The target was a YadA C-terminal domain protein from Gammaproteobacteria.

Target sequence: MAGTAIKQNHDGLTAANTDIATVKGRLDGQQQFDQLAGVTLEANRRKLDELNARVNTSDSKIDYLQEWQGMANNRINDLERATTENRKVSSRGIAGVAAMTNIPTPMDGGFALGIGYGYYDNQNAFAVGASKYFESGVAIKGGVSLTGKYAVVGAGASYSFK

Starting minibinder sequence: SAEEEEEERQRIAAALEVNLALINMGVREFKKKANEEQIAELEEIKEEAREVAEELAKDPDMEELQELAIQVMSLQVQLIGVAAKINQ

Predicted structure:
């Protein structure tokens, strides 16, 4: 009777000790997993901080590029306006020269006055000029043209060889 | 540059002086056939040409040279006008 009860208590304690060892093993595994999870979460947090810093830097660069684009567009518009004005100024000169070069210069010598008209690229020029032929064979001429309020001035001389 | 601009002004002024010389030659030629009223008109043209020459000697800026060039053209137009009256 007493031997049977002692054996049953021993078997129950052995089973309980086996169960305790199993629970301790599971606890150790859970603690290792928790440590690994903690390290992984901290690594992810550091990567998120790095990505957030990179996003902030990229946003600042985008803001700068947008500002620069606005300034560049304004400069392009200014250049387009200046290019149009330069074409207009050049066309006035060309029309003025066309007007002056078409003033008739009579071949019979002496003093002459004349007028000319020139047109170029929506510019209209009117010119007036004079010439003098000297018996020495020297000739001089001059002219002024107007395109709107813009004047072109010219003068020239020649010598006739026999 | 300021030196290049000055040279440009001097070239424009020199060309205007040639035009003024031609105006004065025209005044002399037309006086040979002009009546008393037309001679008075020619003398006014000559006096204004002298005033323009005086202003040209003062080293005018580019805007002043433009105004003087327009004055020279006006004198040439006036001279043509007198010439047309003389040939009536």
């Amino acid at each position: 009777m007493a031997g049977t009860a002692i054996k049953q208590n021993h078997d129950g304690l052995t089973a309980a000790n086996t169960d305790i060892a199993t629970v301790k093993g599971r606890l150790d595994g859970q603690q290792q997993f928790d440590q690994l999870a903690g390290v992984t979460l901290e690594a992810n947090r550091r990567k998120l901080d790095e990505l957030n810093a990179r996003v902030n830097t990229s946003d600042s660069k985008i803001d700068y590029l947008q500002e620069w684009q606005g300034m560049a567009n304004n400069r392009i518009n200014d250049l387009e306006r200046a290019t149009t004005e330069n074409r207009k100024v050049s066309s006035r000169g060309i029309a003025g020269v066309a007007a002056m070069t078409n003033i008739p210069t009579p071949m019979d010598g002496g003093f002459a006055l004349g007028i000319g008209y020139g047109y170029y690229d929506n510019q209209n020029a009117f010119a007036v000029g004079a010439s003098k032929y000297f018996e020495s064979g020297v000739a001089i001429k001059g002219g002024v043209s107007l395109t709107g309020k813009y004047a072109v001035v010219g003068a020239g001389a020649s010598y006739s060889f026999k | 540059s300021a030196e290049e601009e000055e040279e440009e002004r001097q070239r424009i002024a020199a060309a205007l002086e040639v035009n003024l010389a031609l105006i004065n030659m025209g005044v002399r030629e037309f006086k040979k056939k002009a009546n008393e009223e037309q001679i008075a008109e020619l003398e006014e043209i000559k006096e204004e040409a002298r005033e323009v020459a005086e202003e040209l000697a003062k080293d005018p800026d580019m805007e002043e040279l433009q105004e003087l060039a327009i004055q020279v053209m006006s004198l040439q137009v006036q001279l043509i006008g007198v010439a047309a009256k003389i040939n009536q």

All structures and binding outcomes here were computed, and none was measured experimentally.

## Variant 1: L16K

Predicted binding by the L16K variant trailed that of the parent sequence, the best design so far. Leu16, in the binder's first helix, had rested against target Val153. Lysine kept that contact, and binder Ala15 and Met73 gained contacts with target Val153 and Ser145, respectively. A charged side chain probably suited the nonpolar valine less well, and the change was dropped.

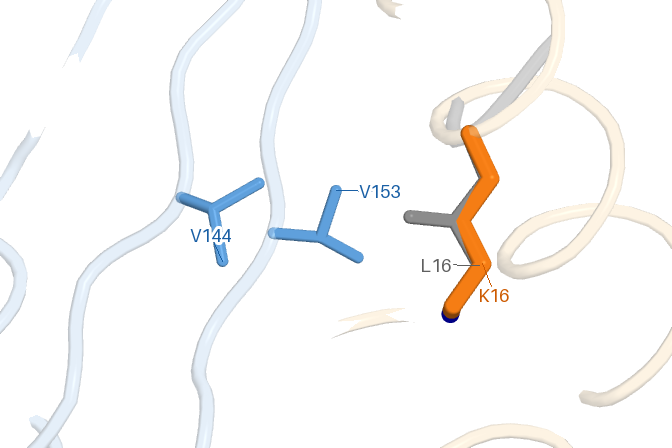
L16K beside target Val144 and Val153, with the old side chain in gray, the new one in orange and target residues in blue. The close-ups each come from a single predicted structure, whose polar contacts are dashed; a bond that most other predictions lack is treated as absent in the text.

## Variant 2: L16F+F30I

With L16F+F30I, modelled binding appeared essentially unaffected. Phe16 took over the contact with target Val153. Further along the first helix, Phe30 had lain against target Phe111 and Leu113, whereas isoleucine only grazed Leu113. Binder Asn19 also lost its packing against target Gly143. Either both changes were tolerated or they offset each other; neither was kept.

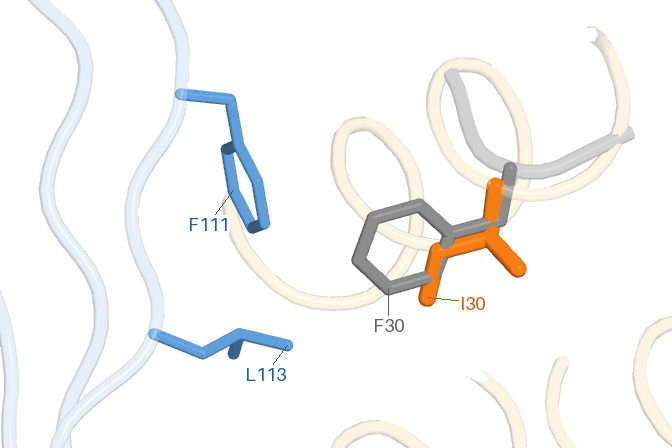
F30I near target Phe111 and Leu113.

## Variant 3: L22I

The model suggested that L22I lowered affinity. Leu22, in the first helix, had nestled among target Phe111, Ala130, Ser131, Ile140 and Lys141. Isoleucine lost Ser131, while binder Asn19 and Met25 lost packing against target Gly143 and Phe111, respectively. Since the two side chains are isomers, shape was the likely problem. Leucine stayed.

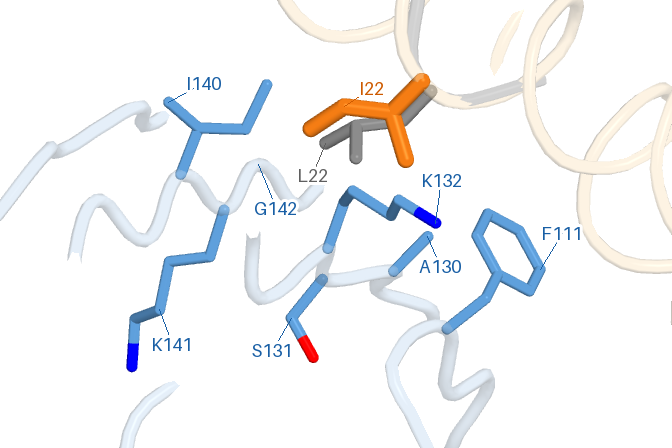
L22I among target Phe111, Ala130, Ser131, Ile140 and Lys141.

## Variant 4: N19I+L22I

In predicted binding, N19I+L22I was a large step backward, and the binder could not be placed reliably. Asn19 had lain over target Gly142 and Gly143, hydrogen-bonding to the backbone of Gly143 and Gly154. An isoleucine side chain cannot make those bonds, which plausibly deepened the loss seen with L22I alone. The pair was discarded.

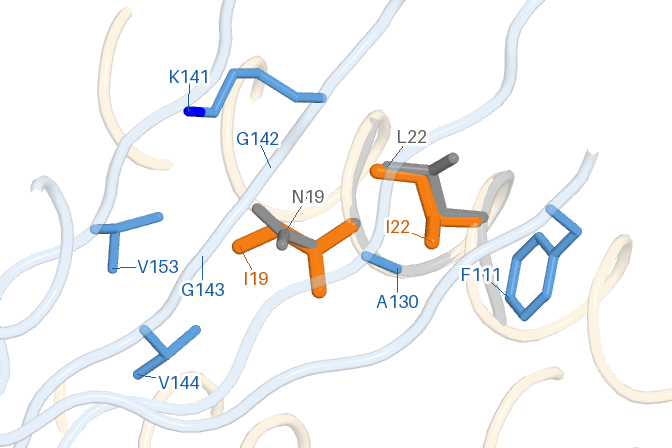
N19I+L22I laid onto the parent's pose, near target Phe111, Ala130, Gly142 and Gly143.

## Variant 5: L22M

The L22M change was computed to destabilize binding. Methionine retained most of leucine's partners, exchanging target Lys141 for Lys132. Its flexible, unbranched chain may have filled the site less snugly despite being hydrophobic, and it was not adopted.

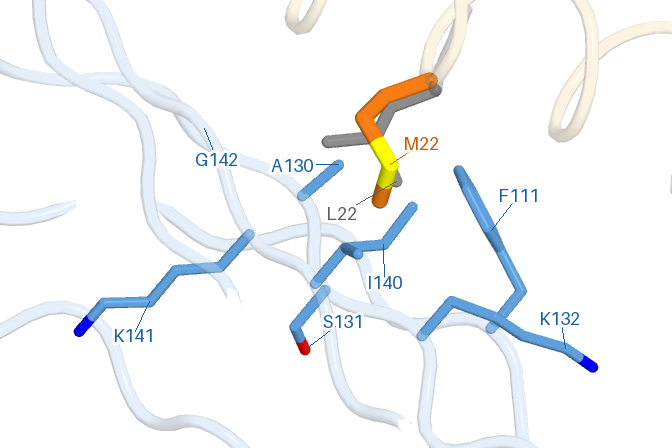
L22M among target Phe111, Ala130, Lys132, Ile140 and Lys141.

## Variant 6: Q66L+A69V

Given Q66L+A69V, the model expected greatly diminished binding and found no dependable pose. In the binder's third helix, Gln66 had contacted target Ala151, and Ala69 had brushed target Val144, Ala151 and Val153. Valine may have crowded that space, or the polar glutamine may have been missed. Both changes were rejected.

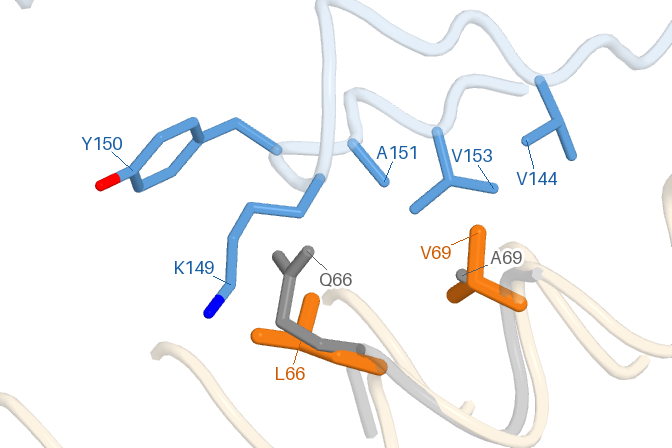
Q66L+A69V near target Val144, Ala151 and Val153.

## Variant 7: A15M+I80E

Modelled binding by the A15M+I80E variant fell below that of the parent sequence. In the first helix, Met15 packed against target Val153, Gly154 and Ala155, which alanine had only skimmed. In the third, Glu80 kept isoleucine's contact with target Leu113 but put a charge against it. That mismatch was a plausible cause, though neither change was tested alone. Neither was retained.

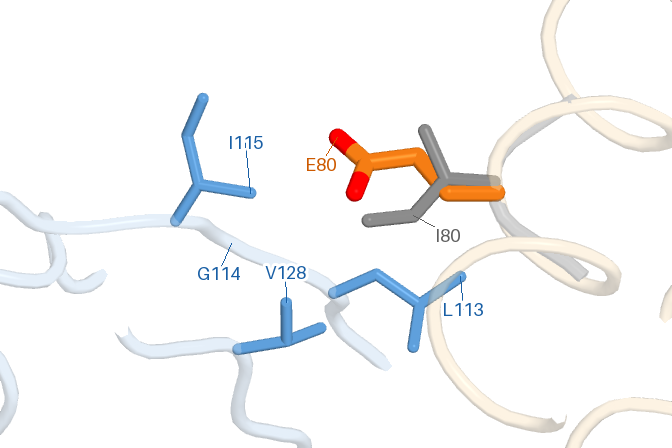
I80E near target Leu113, Ile115 and Val128.

## Variant 8: L16V+A69Y

In the presence of L16V+A69Y, predicted binding appeared sharply reduced, with no trustworthy pose. Valine shortened the side chain facing target Val153, while tyrosine put a large ring where Ala69 had sat near target Val144 and Ala151. Both variants that enlarged Ala69 fared very poorly, hinting at limited room, but each carried another change. The parent sequence stood.

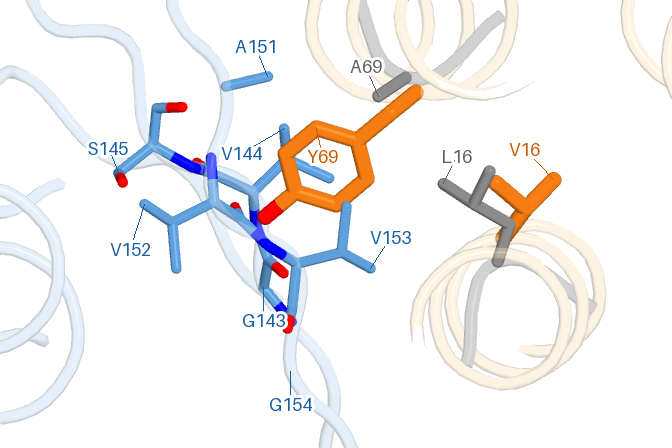
L16V+A69Y laid onto the parent's pose, near target Val144, Ala151 and Val153.

## Variant 9: A15T

The model suggested that A15T left affinity about where it was. Threonine turned alanine's glancing contact with target Val153, Gly154 and Ala155 into closer packing. The extra contact brought no evident benefit, so alanine remained.

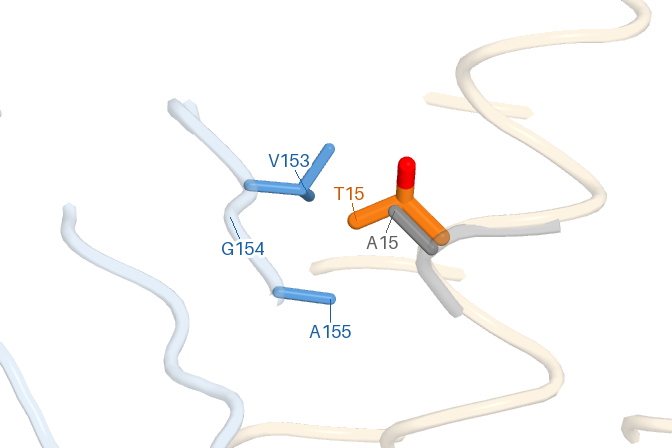
A15T beside target Val153, Gly154 and Ala155.

## Variant 10: L22Y

For predicted binding, L22Y was a major setback, leaving the binder's placement uncertain. Tyrosine's rigid ring was probably too bulky for leucine's site among target Phe111, Ala130 and Ile140. As with isoleucine and methionine, the fit seemed specific to leucine, which was retained.

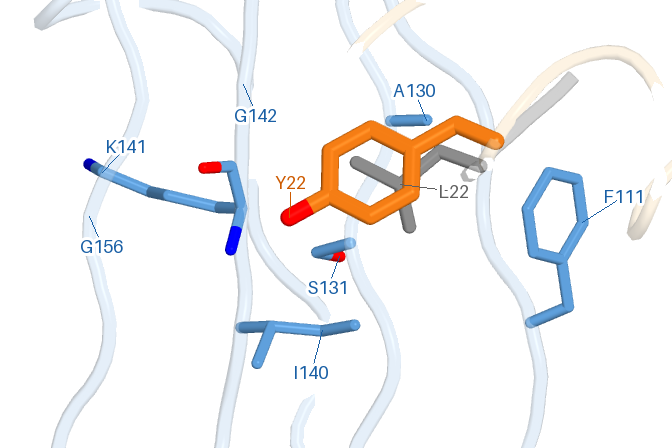
L22Y among target Phe111, Ala130 and Ile140.

## Variant 11: V77M

The V77M change was computed to be neutral for binding. Val77, in the third helix, had scarcely reached target Val128, whereas the longer methionine lay against both Val128 and Phe126. The contacts did not explain why this yielded no gain, and the change was not carried forward.

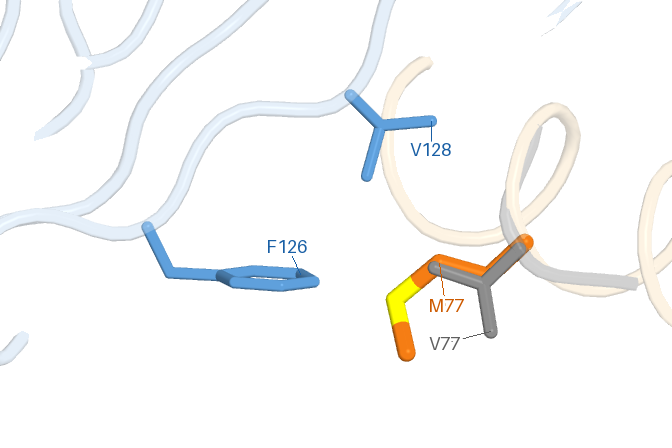
V77M beside target Phe126 and Val128.

## Variant 12: N19Q+L22V

Given N19Q+L22V, the model expected much weaker binding and gave no reliable pose. Glutamine preserved the amide of Asn19 but lengthened its reach, possibly spoiling the hydrogen bonds to the backbone of target Gly143 and Gly154. Valine may have underfilled the site beside target Ala130 and Ile140. Their effects could not be separated, and both were discarded.

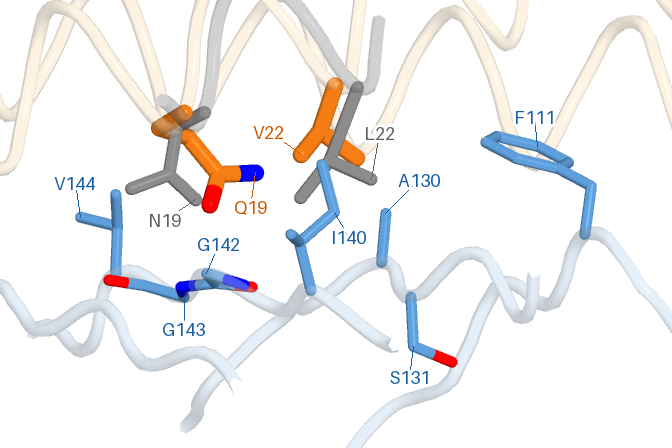
N19Q+L22V near target Ala130, Ile140, Gly142 and Gly143.

## Variant 13: A15G+I80V

Predicted binding by the A15G+I80V variant lagged behind that of the parent sequence. Gly15 still grazed target Val153 and Ala155 but no longer Gly154, and Val80 still met target Leu113. Both changes trimmed nonpolar surface, and glycine also tends to destabilize helices, so either could have been responsible. Neither was kept.

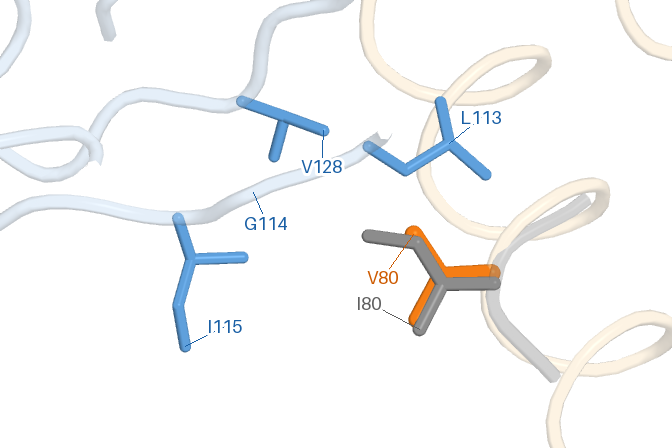
I80V near target Leu113, Ile115 and Val128.

## Variant 14: M73F+A83S

With M73F+A83S, modelled binding appeared enhanced. Met73, in the third helix, had contacted target Phe126, Ala127, Val128, Val144 and Leu146. Phenylalanine exchanged Phe126 for Ser145, and binder Ile70 lost its contact with target Leu146. Position 83 made no lasting target contact as either alanine or serine. A flat ring may have suited this largely nonpolar strand surface, although M73F was never tested alone. The double variant became the parent sequence.

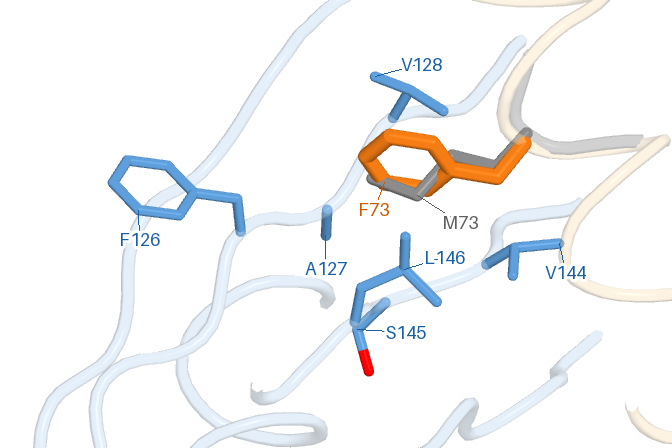
M73F among target Phe126, Ala127, Val128, Val144, Ser145 and Leu146.

## Variant 15: Q76Y

The model suggested that Q76Y raised affinity above that of the new parent sequence. Gln76, a helical turn beyond Phe73, had packed only against target Val128. Tyrosine extended across target Leu113, Val128, Gly129 and Ala130. Glycine and alanine leave room above a strand, and the ring probably filled it while covering the neighboring hydrophobic side chains. Q76Y joined the parent sequence.

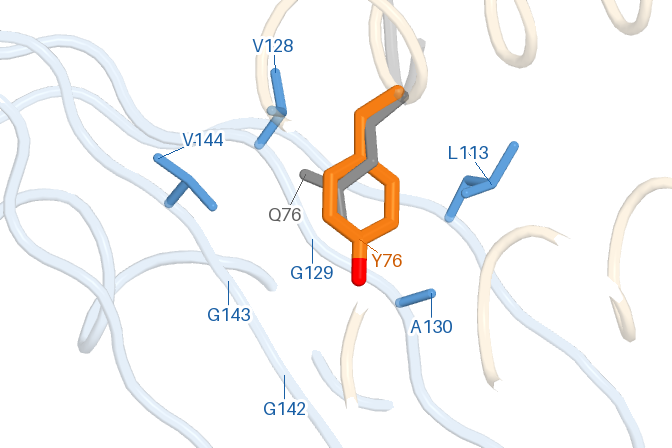
Q76Y over target Leu113, Val128, Gly129 and Ala130.

## Variant 16: V18K+E29L

In predicted binding, V18K+E29L fell far behind the parent sequence, and no credible pose emerged. In the first helix, Val18 had rested on target Ala155, while Glu29 had touched target Phe111 and formed a salt bridge with target Lys132. The changes put a charge at a nonpolar contact and removed one from an ion pair. Either could have been costly, and both were rejected.

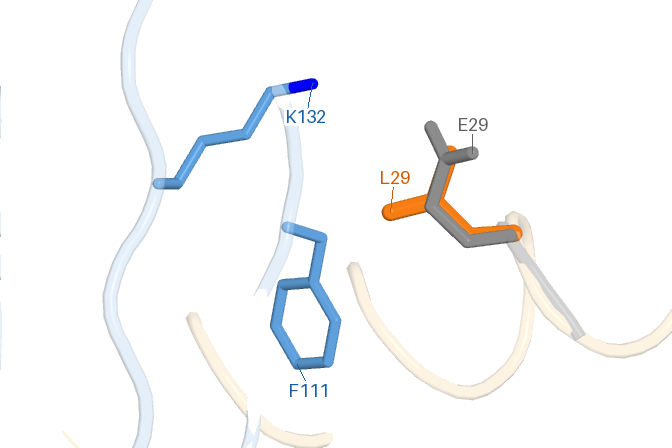
E29L laid onto the parent's pose, near target Phe111 and Lys132.

## Variant 17: K46R

The K46R change was modelled as neutral for binding. Position 46, in the binder's second helix, had no persistent target contact with either side chain, and the swap preserved the positive charge. The parent sequence was left unchanged.

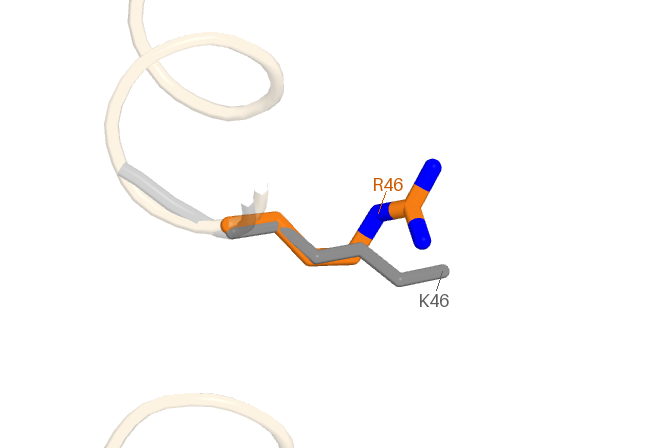
K46R, with no target residue close enough to be drawn.

## The final design and the target's preferences

The best design carried M73F+Q76Y+A83S. It was predicted to bind far better than the starting sequence, with a confidently modelled interface.

Final sequence: SAEEEEEERQRIAAALEVNLALINMGVREFKKKANEEQIAELEEIKEEAREVAEELAKDPDMEELQELAIQVFSLYVQLIGVSAKINQ

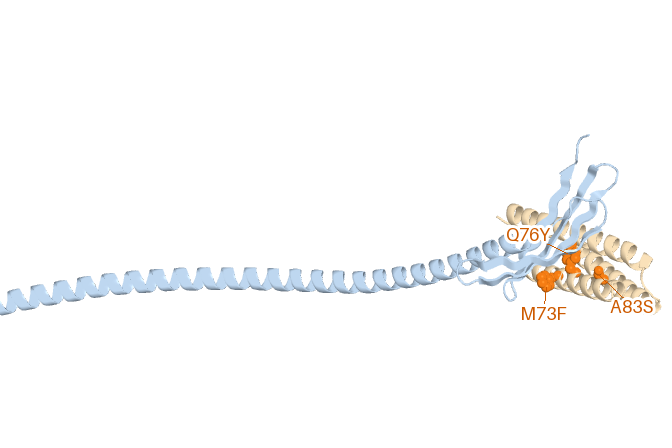
The final complex, with the target in pale blue, the binder in pale orange and side chains that differ from the start as orange spheres.

The predictions favored a binder whose first and third helices covered the target's strands with well-fitted, mostly nonpolar side chains. In the first helix, they favored leucine at position 22, beside target Ala130 and Ile140, and asparagine at 19, bonding to the backbone of target Gly143 and Gly154. The binder's hydrophobic Leu16, Val18, Met25 and Phe30 flanked these, and its Glu29 paired with target Lys132.

In the third helix, the predictions favored aromatic rings: tyrosine at 76, over target Val128, Gly129 and Ala130, and, less certainly, phenylalanine at 73, against target Val128, Val144 and Leu146. Binder Val72, Leu79 and Ile80 supplied further nonpolar contacts, and Gln66 hydrogen-bonded to the backbone of target Ala151.

The clearest things to avoid were replacing Leu22 and putting lysine at position 16. Combined changes also argued, more tentatively, against replacing Asn19, enlarging Ala69, charging position 18 or 80, and losing the salt bridge at 29. Added contact alone, as at positions 15 and 77, did not improve predicted binding.